Substitutions in a minibinder against a Pseudomonas DUF4387 domain-containing protein

The starting design was a 91-residue minibinder that laid its first strand alongside a strand of its target, a DUF4387 domain-containing protein from Pseudomonas, and rested two helices on the neighbouring surface. All structures and changes in binding described here were predicted, not measured.

Target sequence: MTQLSELCSLIRSKNAGPFMLTFDLMFTSAEHYQRARRTQPITRELIARIYRQKEEDITLVYHDEAQAIKISFPRPVFQGELNDSDCYGGQQYVPLMSIMVAE

Starting design: SRRYFEVASSPGEVSLPFVIVLSRRIEQLLNAGTSAEKVAEVFAFDVDEDLEDVAERLERAIEAAKEYRSPEAKRAVKVLERLLAAWRASQ

A model of the two together, with the target as the first chain:
């Protein structure tokens, strides 16, 4: 078992317009990407639990050519609203870093 | 190799760490003889919508990366310029 952040060369989150939050996970190698592709540590169900979203609202892409994963869903708090502790969406990736990836 | 964990910029802004990391994959694909159109889809990975003007987006990323003098940024520029040339030739 290895933490997801240890297999990635980049993890980021960003706003995709005012209503969507997007996450990009870029892997360090083809081997690390294929490990994540095979073991599927990231699922719509898991993301729905972590971010309190409906599975149907989650776009999850394992992109073989980019050796990357993209996750998108509606932002739970609009940018600039009272409860928006991260108005740029950048720090929302932290819960993803410690997801465990099987061999 | 350097790993990046970053606060995202505003939508549409060029992220240099992302461009550097993505350019490494783009270079591998170009060296393998992958068509410019398929490689452009990898570059479009950063955009949440259909890429309407690949050349314009590449030019913006190249221009932004040229503002940096690091070896990684310089390599990314060369790779993106190579993709841009291949894309234009395929039009």
């Amino acid at each position: 078992m290895t933490q997801l952040s240890e297999l990635c060369s980049l993890i980021r989150s960003k706003n995709a317009g005012p209503f969507m939050l997007t996450f990009d996970l870029m892997f360090t190698s083809a081997e690390h990407y294929q490990r994540a592709r095979r073991t599927q540590p990231i699922t719509r169900e898991l993301i729905a639990r972590i971010y309190r979203q409906k599975e149907e609202d989650i776009t999850l892409v394992y992109h073989d050519e980019a050796q990357a994963i993209k996750i998108s869903f509606p932002r739970p708090v609009f940018q600039g609203e009272l409860n928006d502790s991260d108005c740029y969406g950048g720090q929302q990736y932290v819960p993803l870093m410690s997801i465990m990836v099987a061999e | 190799s350097r790993r990046y964990f970053e606060v995202a910029s505003s939508p549409g802004e060029v992220s240099l760490p992302f461009v550097i990391v993505l350019s490494r994959r783009i270079e591998q694909l170009l060296n393998a003889g992958t068509s410019a159109e398929k490689v452009a889809e990898v570059f479009a990975f950063d955009v949440d919508e259909d890429l309407e003007d690949v050349a314009e987006r590449l030019e913006r990323a190249i221009e932004a990366a040229k503002e940096y003098r690091s070896p990684e940024a310089k390599r990314a520029v060369k790779v993106l310029e190579r993709l841009l040339a291949a894309w234009r030739a395929s039009q």

Binder Tyr4, Glu6 and Ala8 paired backbone to backbone with target Ser9, Ile11 and Ser13. On the binder's first helix, Phe18, Val21 and Leu22 gathered around target Met26. On its second, Val42 and Phe45 lay against target Ala66, while Asp46 formed salt bridges with target Arg12 and Lys14 but also sat near the target's like-charged Asp24.

The first variant carried V7N, in the binder's pairing strand, where valine had rested against target Gly90. It was a better predicted binder and became the running best. Asn7 kept that contact and added hydrogen bonds to target Ser13 and the backbone of Gly89. An amide probably suited this spot because it could engage polar groups that valine could not.

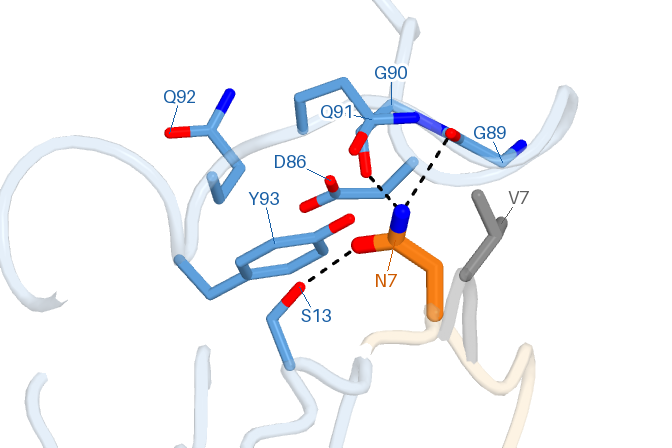
V7N near target Ser13, Gly89 and Gly90, with the old side chain in gray, the new one in orange and target residues in blue. The close-ups each come from a single predicted structure, whose polar contacts are dashed; a bond that most other predictions lack is treated as absent in the text.

F5Y+P11A+V47F changed three parts of the binder. Phe5, on the strand, had lain against target Ser5, Ile11, Tyr93 and Met97; Pro11, in a loop, had grazed target Lys14 through Gly17; and Val47, on the second helix, had no lasting target contact. The modelled interface improved greatly, and all three substitutions were carried forward. Tyr5 kept the same neighbours, Ala11 met target Lys14 and paired with the backbone of Asn15, and Phe47 stayed off the target. Binder Glu6 gained a salt bridge to target Arg12 as binder Asp46 lost its own. Removing proline may have let the loop settle, but no substitution could be credited individually.

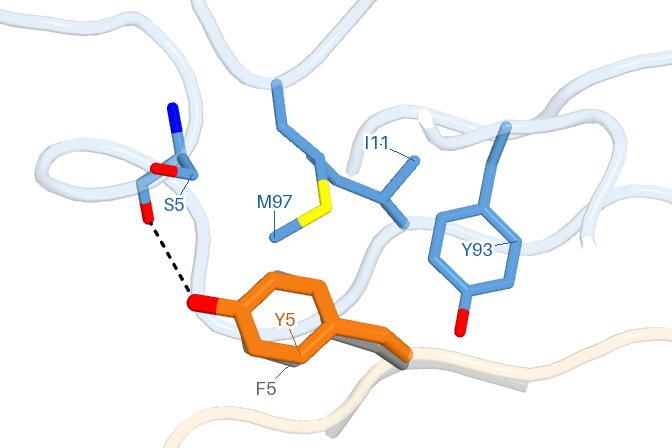
F5Y among target Ser5, Ile11, Tyr93 and Met97.

In E6V+P17A+Q28E, the residue most involved with the target was binder Glu6, which had paired with the backbone of target Ile11 and Ser13, touched Leu10 and formed the salt bridge to Arg12. On the first helix, Pro17 had no regular partner and Gln28 only brushed target Gln67. The variant was a much poorer predicted binder and was set aside. Val6 lost the salt bridge and the Ser13 pairing, and binder Asn7 lost hydrogen bonds too, while Ala17 and Glu28 made little or no contact. The disturbed strand was the likeliest cause.

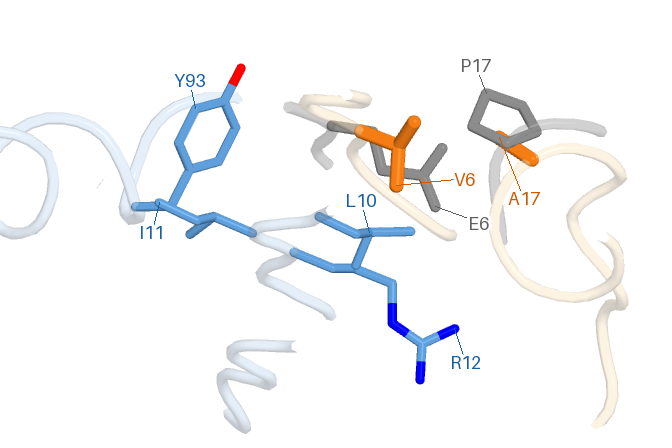
E6V and P17A, shown with target Leu10, Ile11 and Arg12.

D46I replaced a second-helix aspartate that, in the running best, bonded to target Lys14 through its backbone. The substitution was predicted to improve binding and joined the running best. Ile46 kept that bond, added a backbone bond to target Lys70 and leaned on target Met26, which binder Phe18 no longer touched. A nonpolar side chain plausibly fitted better than an acid beside the target's Met26 and Asp24.

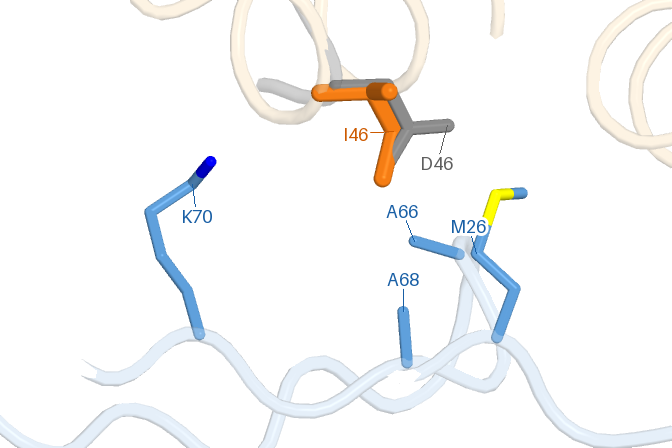
D46I beside target Met26, Ala66, Ala68 and Lys70.

S10D altered a binder loop serine that had no persistent contact with the target. Predicted binding was essentially unchanged, and serine was retained. Asp10 only skimmed target Arg12, Lys14 and Asn15, apparently too loosely to profit from the positive charges there.

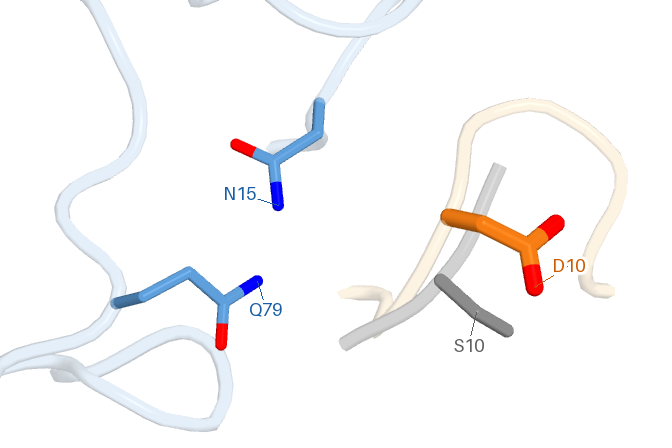
S10D, shown with target Asn15 and Gln79.

V21I+F45N+D48T involved both helices and a loop. Binder Val21 had touched target Ser9, Leu10 and Met26; Phe45 had covered target Val61, His63, Ala66 and Lys70; and Asp48 had formed salt bridges with target Lys14 and Lys70. The modelled interface deteriorated sharply, and the running best stood. Ile21 kept valine's contacts, but Asn45 held only its backbone bond to Lys70 and Thr48 came away from the target. Losing the aromatic cover, the salt bridges or both probably explained the drop.

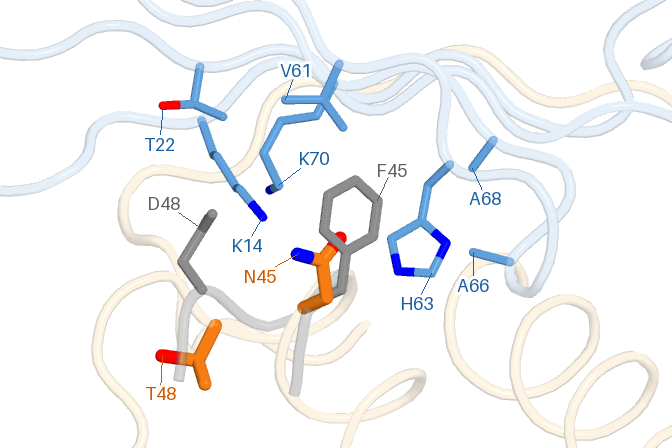
F45N and D48T with target Lys14, Val61, His63, Ala66 and Lys70.

E6F+N7D+S9D fell on the binder's strand and the loop after it. Glu6 had supplied backbone pairing and the bridge to target Arg12, Asn7 had bonded to target Ser13, and Ser9 had lightly touched target Asn15. The combination was predicted to impair binding severely and was not kept. None of the new residues held a stable contact, and binder Ala8 lost its pairing with target Ser13. This stretch seemed to have peeled off the target.

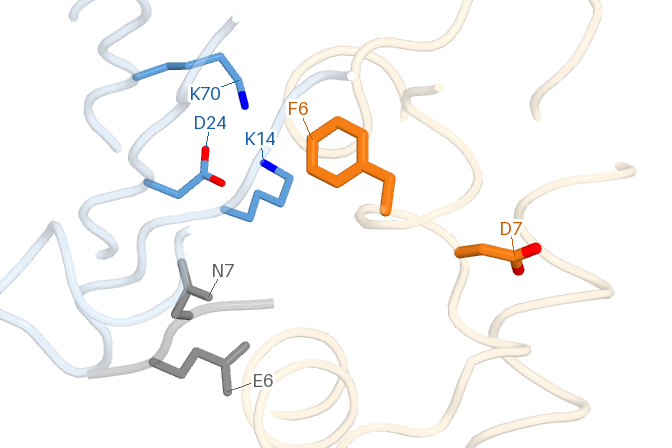
E6F and N7D with target Lys14, Asp24 and Lys70, the old binder laid onto the new pose.

I46L exchanged the binder isoleucine that touched target Met26 and bonded through its backbone to Lys14 and Lys70. The modelled interface came out about as good as before, so Ile46 stayed. Leu46 touched target Met26 and Ala66 without those backbone bonds, and binder Phe18 regained its contact with Met26. The extra nonpolar contact may have offset the missing bonds.

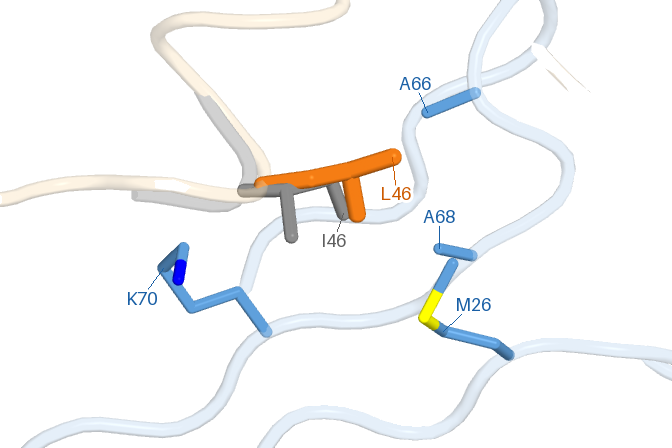
I46L beside target Met26, Ala66, Ala68 and Lys70.

S9D was then made alone, at the binder loop serine that had grazed target Asn15. It made no appreciable difference to predicted binding and was not adopted. Asp9 formed a hydrogen bond to Asn15, perhaps worth little in competition with water. The result suggested that the damage in E6F+N7D+S9D had come mainly from one or both strand substitutions.

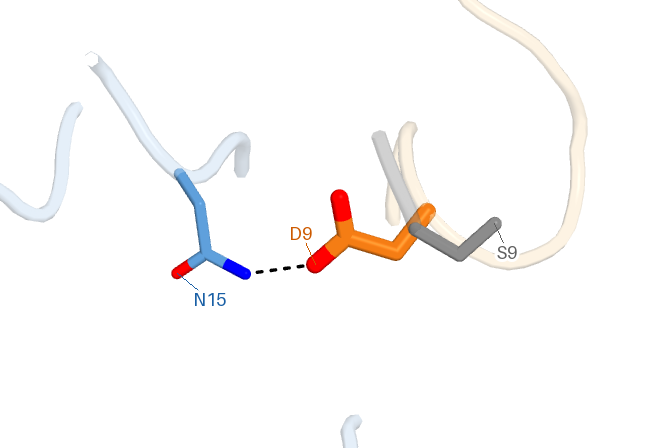
S9D next to target Asn15.

Y5H+E6I+V42L replaced two strand residues and one on the second helix. In the running best, binder Tyr5 bonded to the backbone of target Ser5 and lay against Ile11, Tyr93 and Met97; Glu6 bridged to target Arg12; and Val42 touched target Glu65 and Ala66. This was a far poorer predicted binder and was discarded. His5 lost target Ser5, and Ile6 lost target Arg12 and Ser13, whereas Leu42 kept valine's partners. The contacts again implicated the strand, although backbone bonds elsewhere also disappeared.

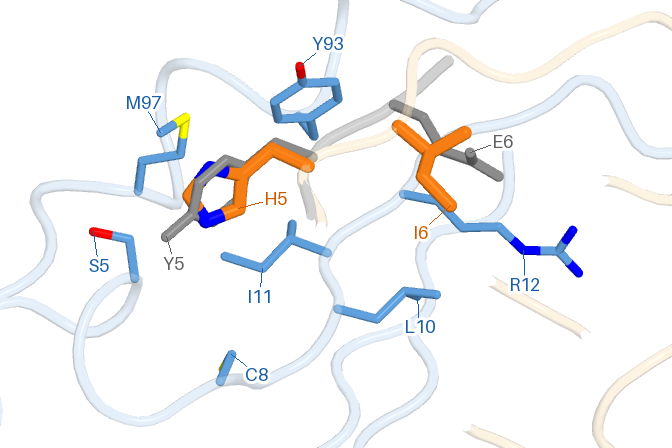
E6I and Y5H with target Ser5, Leu10, Ile11, Arg12, Tyr93 and Met97.

F45Y added a hydroxyl to the binder ring that covered target Val61, His63, Ala66 and Lys70. The modelled interface deteriorated, and phenylalanine was kept. Tyr45 no longer reached Val61, and binder Ile46 lost touch with target Met26. The site probably could not take the longer, more polar ring without disturbing nearby packing.

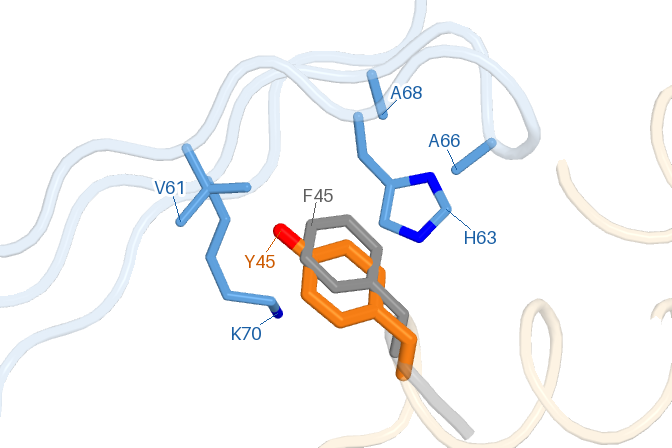
F45Y against target Val61, His63, Ala66 and Lys70.

E6Q put a neutral amide in place of the binder glutamate that touched target Leu10 and bridged to Arg12. It was predicted to impair binding, so Glu6 remained. Gln6 preserved the packing and both backbone pairings and lost only the salt bridge. Because the two side chains are so alike in shape, this was the clearest sign that the negative charge itself mattered.

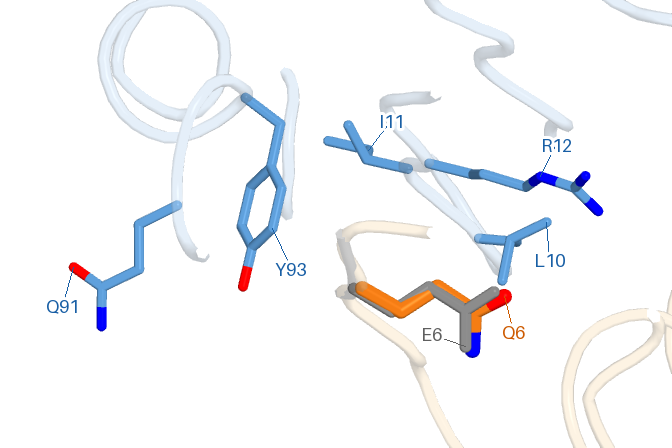
E6Q beside target Leu10, Ile11 and Arg12.

E13D shortened a binder loop glutamate whose backbone bonded to target Arg12. Predicted binding stayed about level, and the running best was unchanged. Asp13 made the same bond, as might be expected of a contact that did not use the side chain.

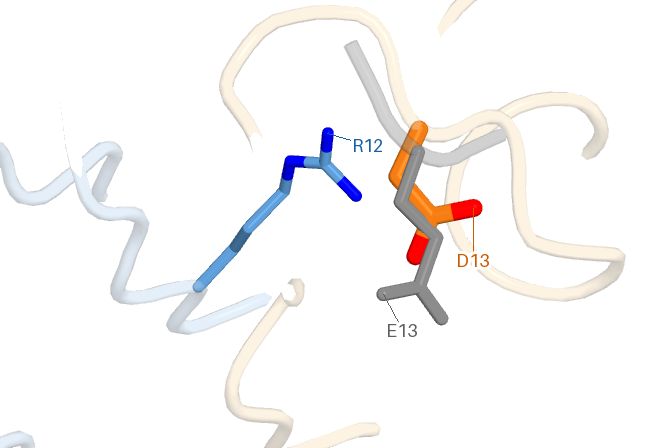
E13D next to target Arg12.

A11T+V21M+L29Y altered binder Val21, which had sat against target Ser9, Leu10 and Met26, along with Ala11 and Leu29, which in the running best only brushed target Asn15 and Glu65 respectively. The variant was a much poorer predicted binder and was dropped. Met21 kept only Ser9, Thr11 had no lasting contact, and binder Ile46 lost target Met26, although Tyr29 gained a hydrogen bond to the backbone of target Glu65. Methionine may have been too long for a site where valine and isoleucine both reached all three neighbours, but it was not tested alone.

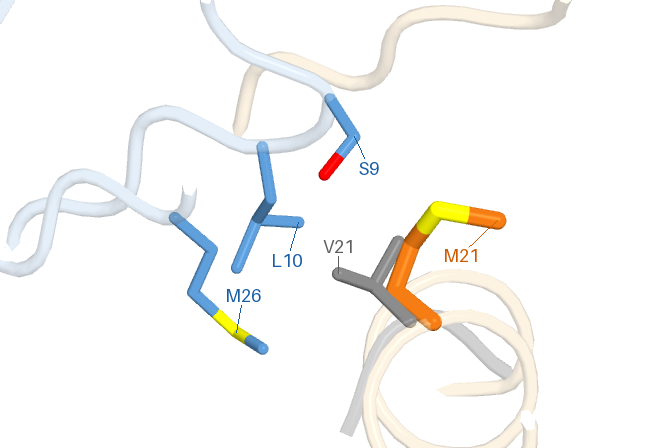
V21M near target Ser9, Leu10 and Met26.

Y5L+E6M+E41Q removed the binder's Tyr5 ring from target Ile11, Tyr93 and Met97 and its Glu6 charge from target Arg12; Glu41, on the second helix, had no regular partner. The substitutions were predicted to impair binding greatly, and none was kept. Leu5 and Gln41 made no stable contact, Met6 merely grazed target Ser13, and binder Asn7 and Ala8 lost their bonds to that serine. Backbone pairing seemed to depend on suitable side chains holding the strand in place.

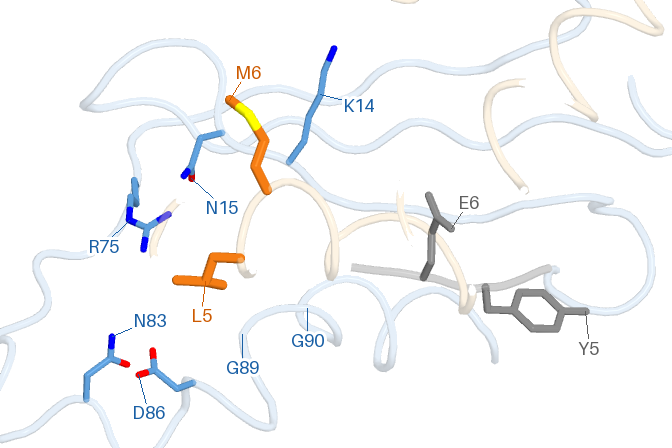
Y5L and E6M with target Lys14, Asn15, Gly89 and Gly90, the old binder laid onto the new pose.

In L16Q+I46F+V77I, only binder Ile46 had been engaged, with target Met26, Lys14 and Lys70; the helix residues Leu16 and Val77 lay off the interface. The variant was neither a better nor a poorer predicted binder and was not carried forward. Phe46 spread over target Asp24, Met26, Ala66 and Ala68 but lacked the backbone bonds to the lysines. This resembled the trade made by leucine and suggested room for nonpolar side chains of several shapes.

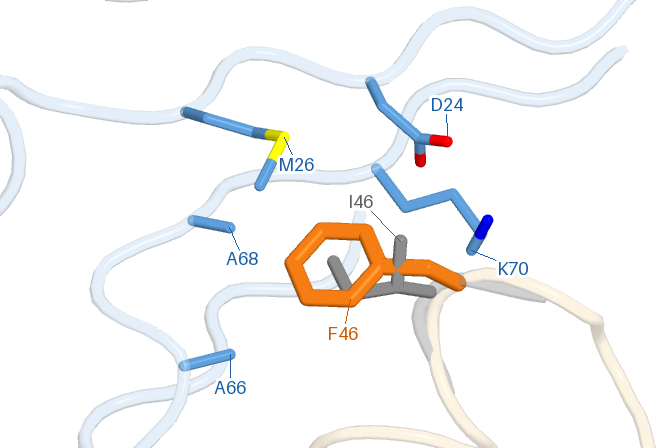
I46F among target Asp24, Met26, Ala66, Ala68 and Lys70.

E13L+R25K+F45A changed binder Glu13, whose backbone had bonded to target Arg12; Arg25, on the first helix, which had bonded to the backbone of target Glu65 and touched Ala66 and Gln67; and Phe45, the ring over target Val61 and His63. The modelled interface deteriorated greatly, leaving the running best in place. The binder shifted on the target, with Leu13 out of contact, Lys25 bonded to target Gln67 and Ala45 scarcely reaching target Lys70. Binder Asp48 also lost its bridge to that lysine. Removal of the ring was a plausible cause, given the other results at position 45, though its share could not be separated.

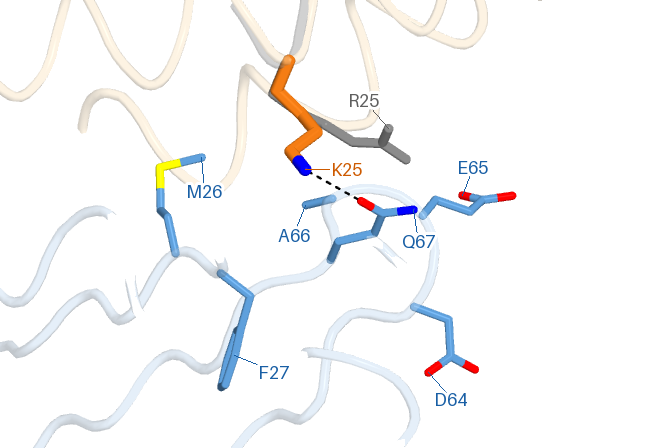
R25K near target Glu65, Ala66 and Gln67.

The best design overall carried F5Y+V7N+P11A+D46I+V47F. It was a far better predicted binder than the starting design, and its interface was modelled with confidence.

Final design: SRRYYENASSAGEVSLPFVIVLSRRIEQLLNAGTSAEKVAEVFAFIFDEDLEDVAERLERAIEAAKEYRSPEAKRAVKVLERLLAAWRASQ

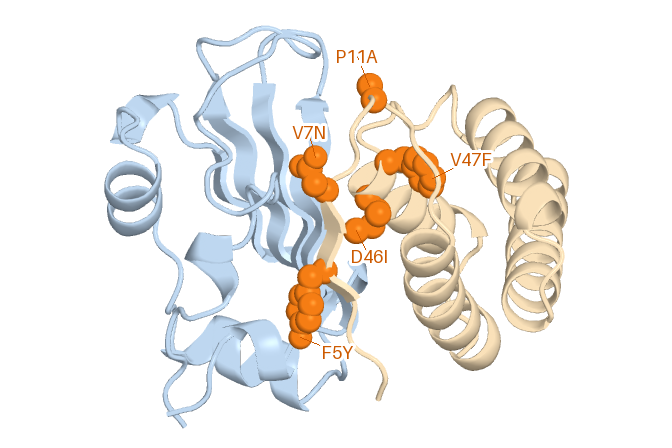
The whole final complex, with the target in pale blue, the binder in pale orange and the side chains that differ from the start as orange spheres.

The predictions favored a binder strand paired with target Ser9 through Ser13 and supported by its side chains: a large aromatic at position 5 against target Ile11, Tyr93 and Met97, glutamate at 6 for target Arg12, and asparagine at 7 for target Ser13. On the helices, they favored phenylalanine at 45 over target Val61 and His63, and a nonpolar residue at 46 beside target Met26. A compact side chain at binder position 21, arginine at 25 and an acid at 48 facing target Lys14 and Lys70 also appeared worth keeping, as did Ala11 and Phe47, although that evidence came only from combined substitutions.

The changes to avoid were removing the charge at position 6 and altering the ring at 45, even by a hydroxyl, since every variant that did either was a poorer predicted binder. Placing aspartate at binder loop positions 9, 10 or 13 was tolerated but brought no predicted gain.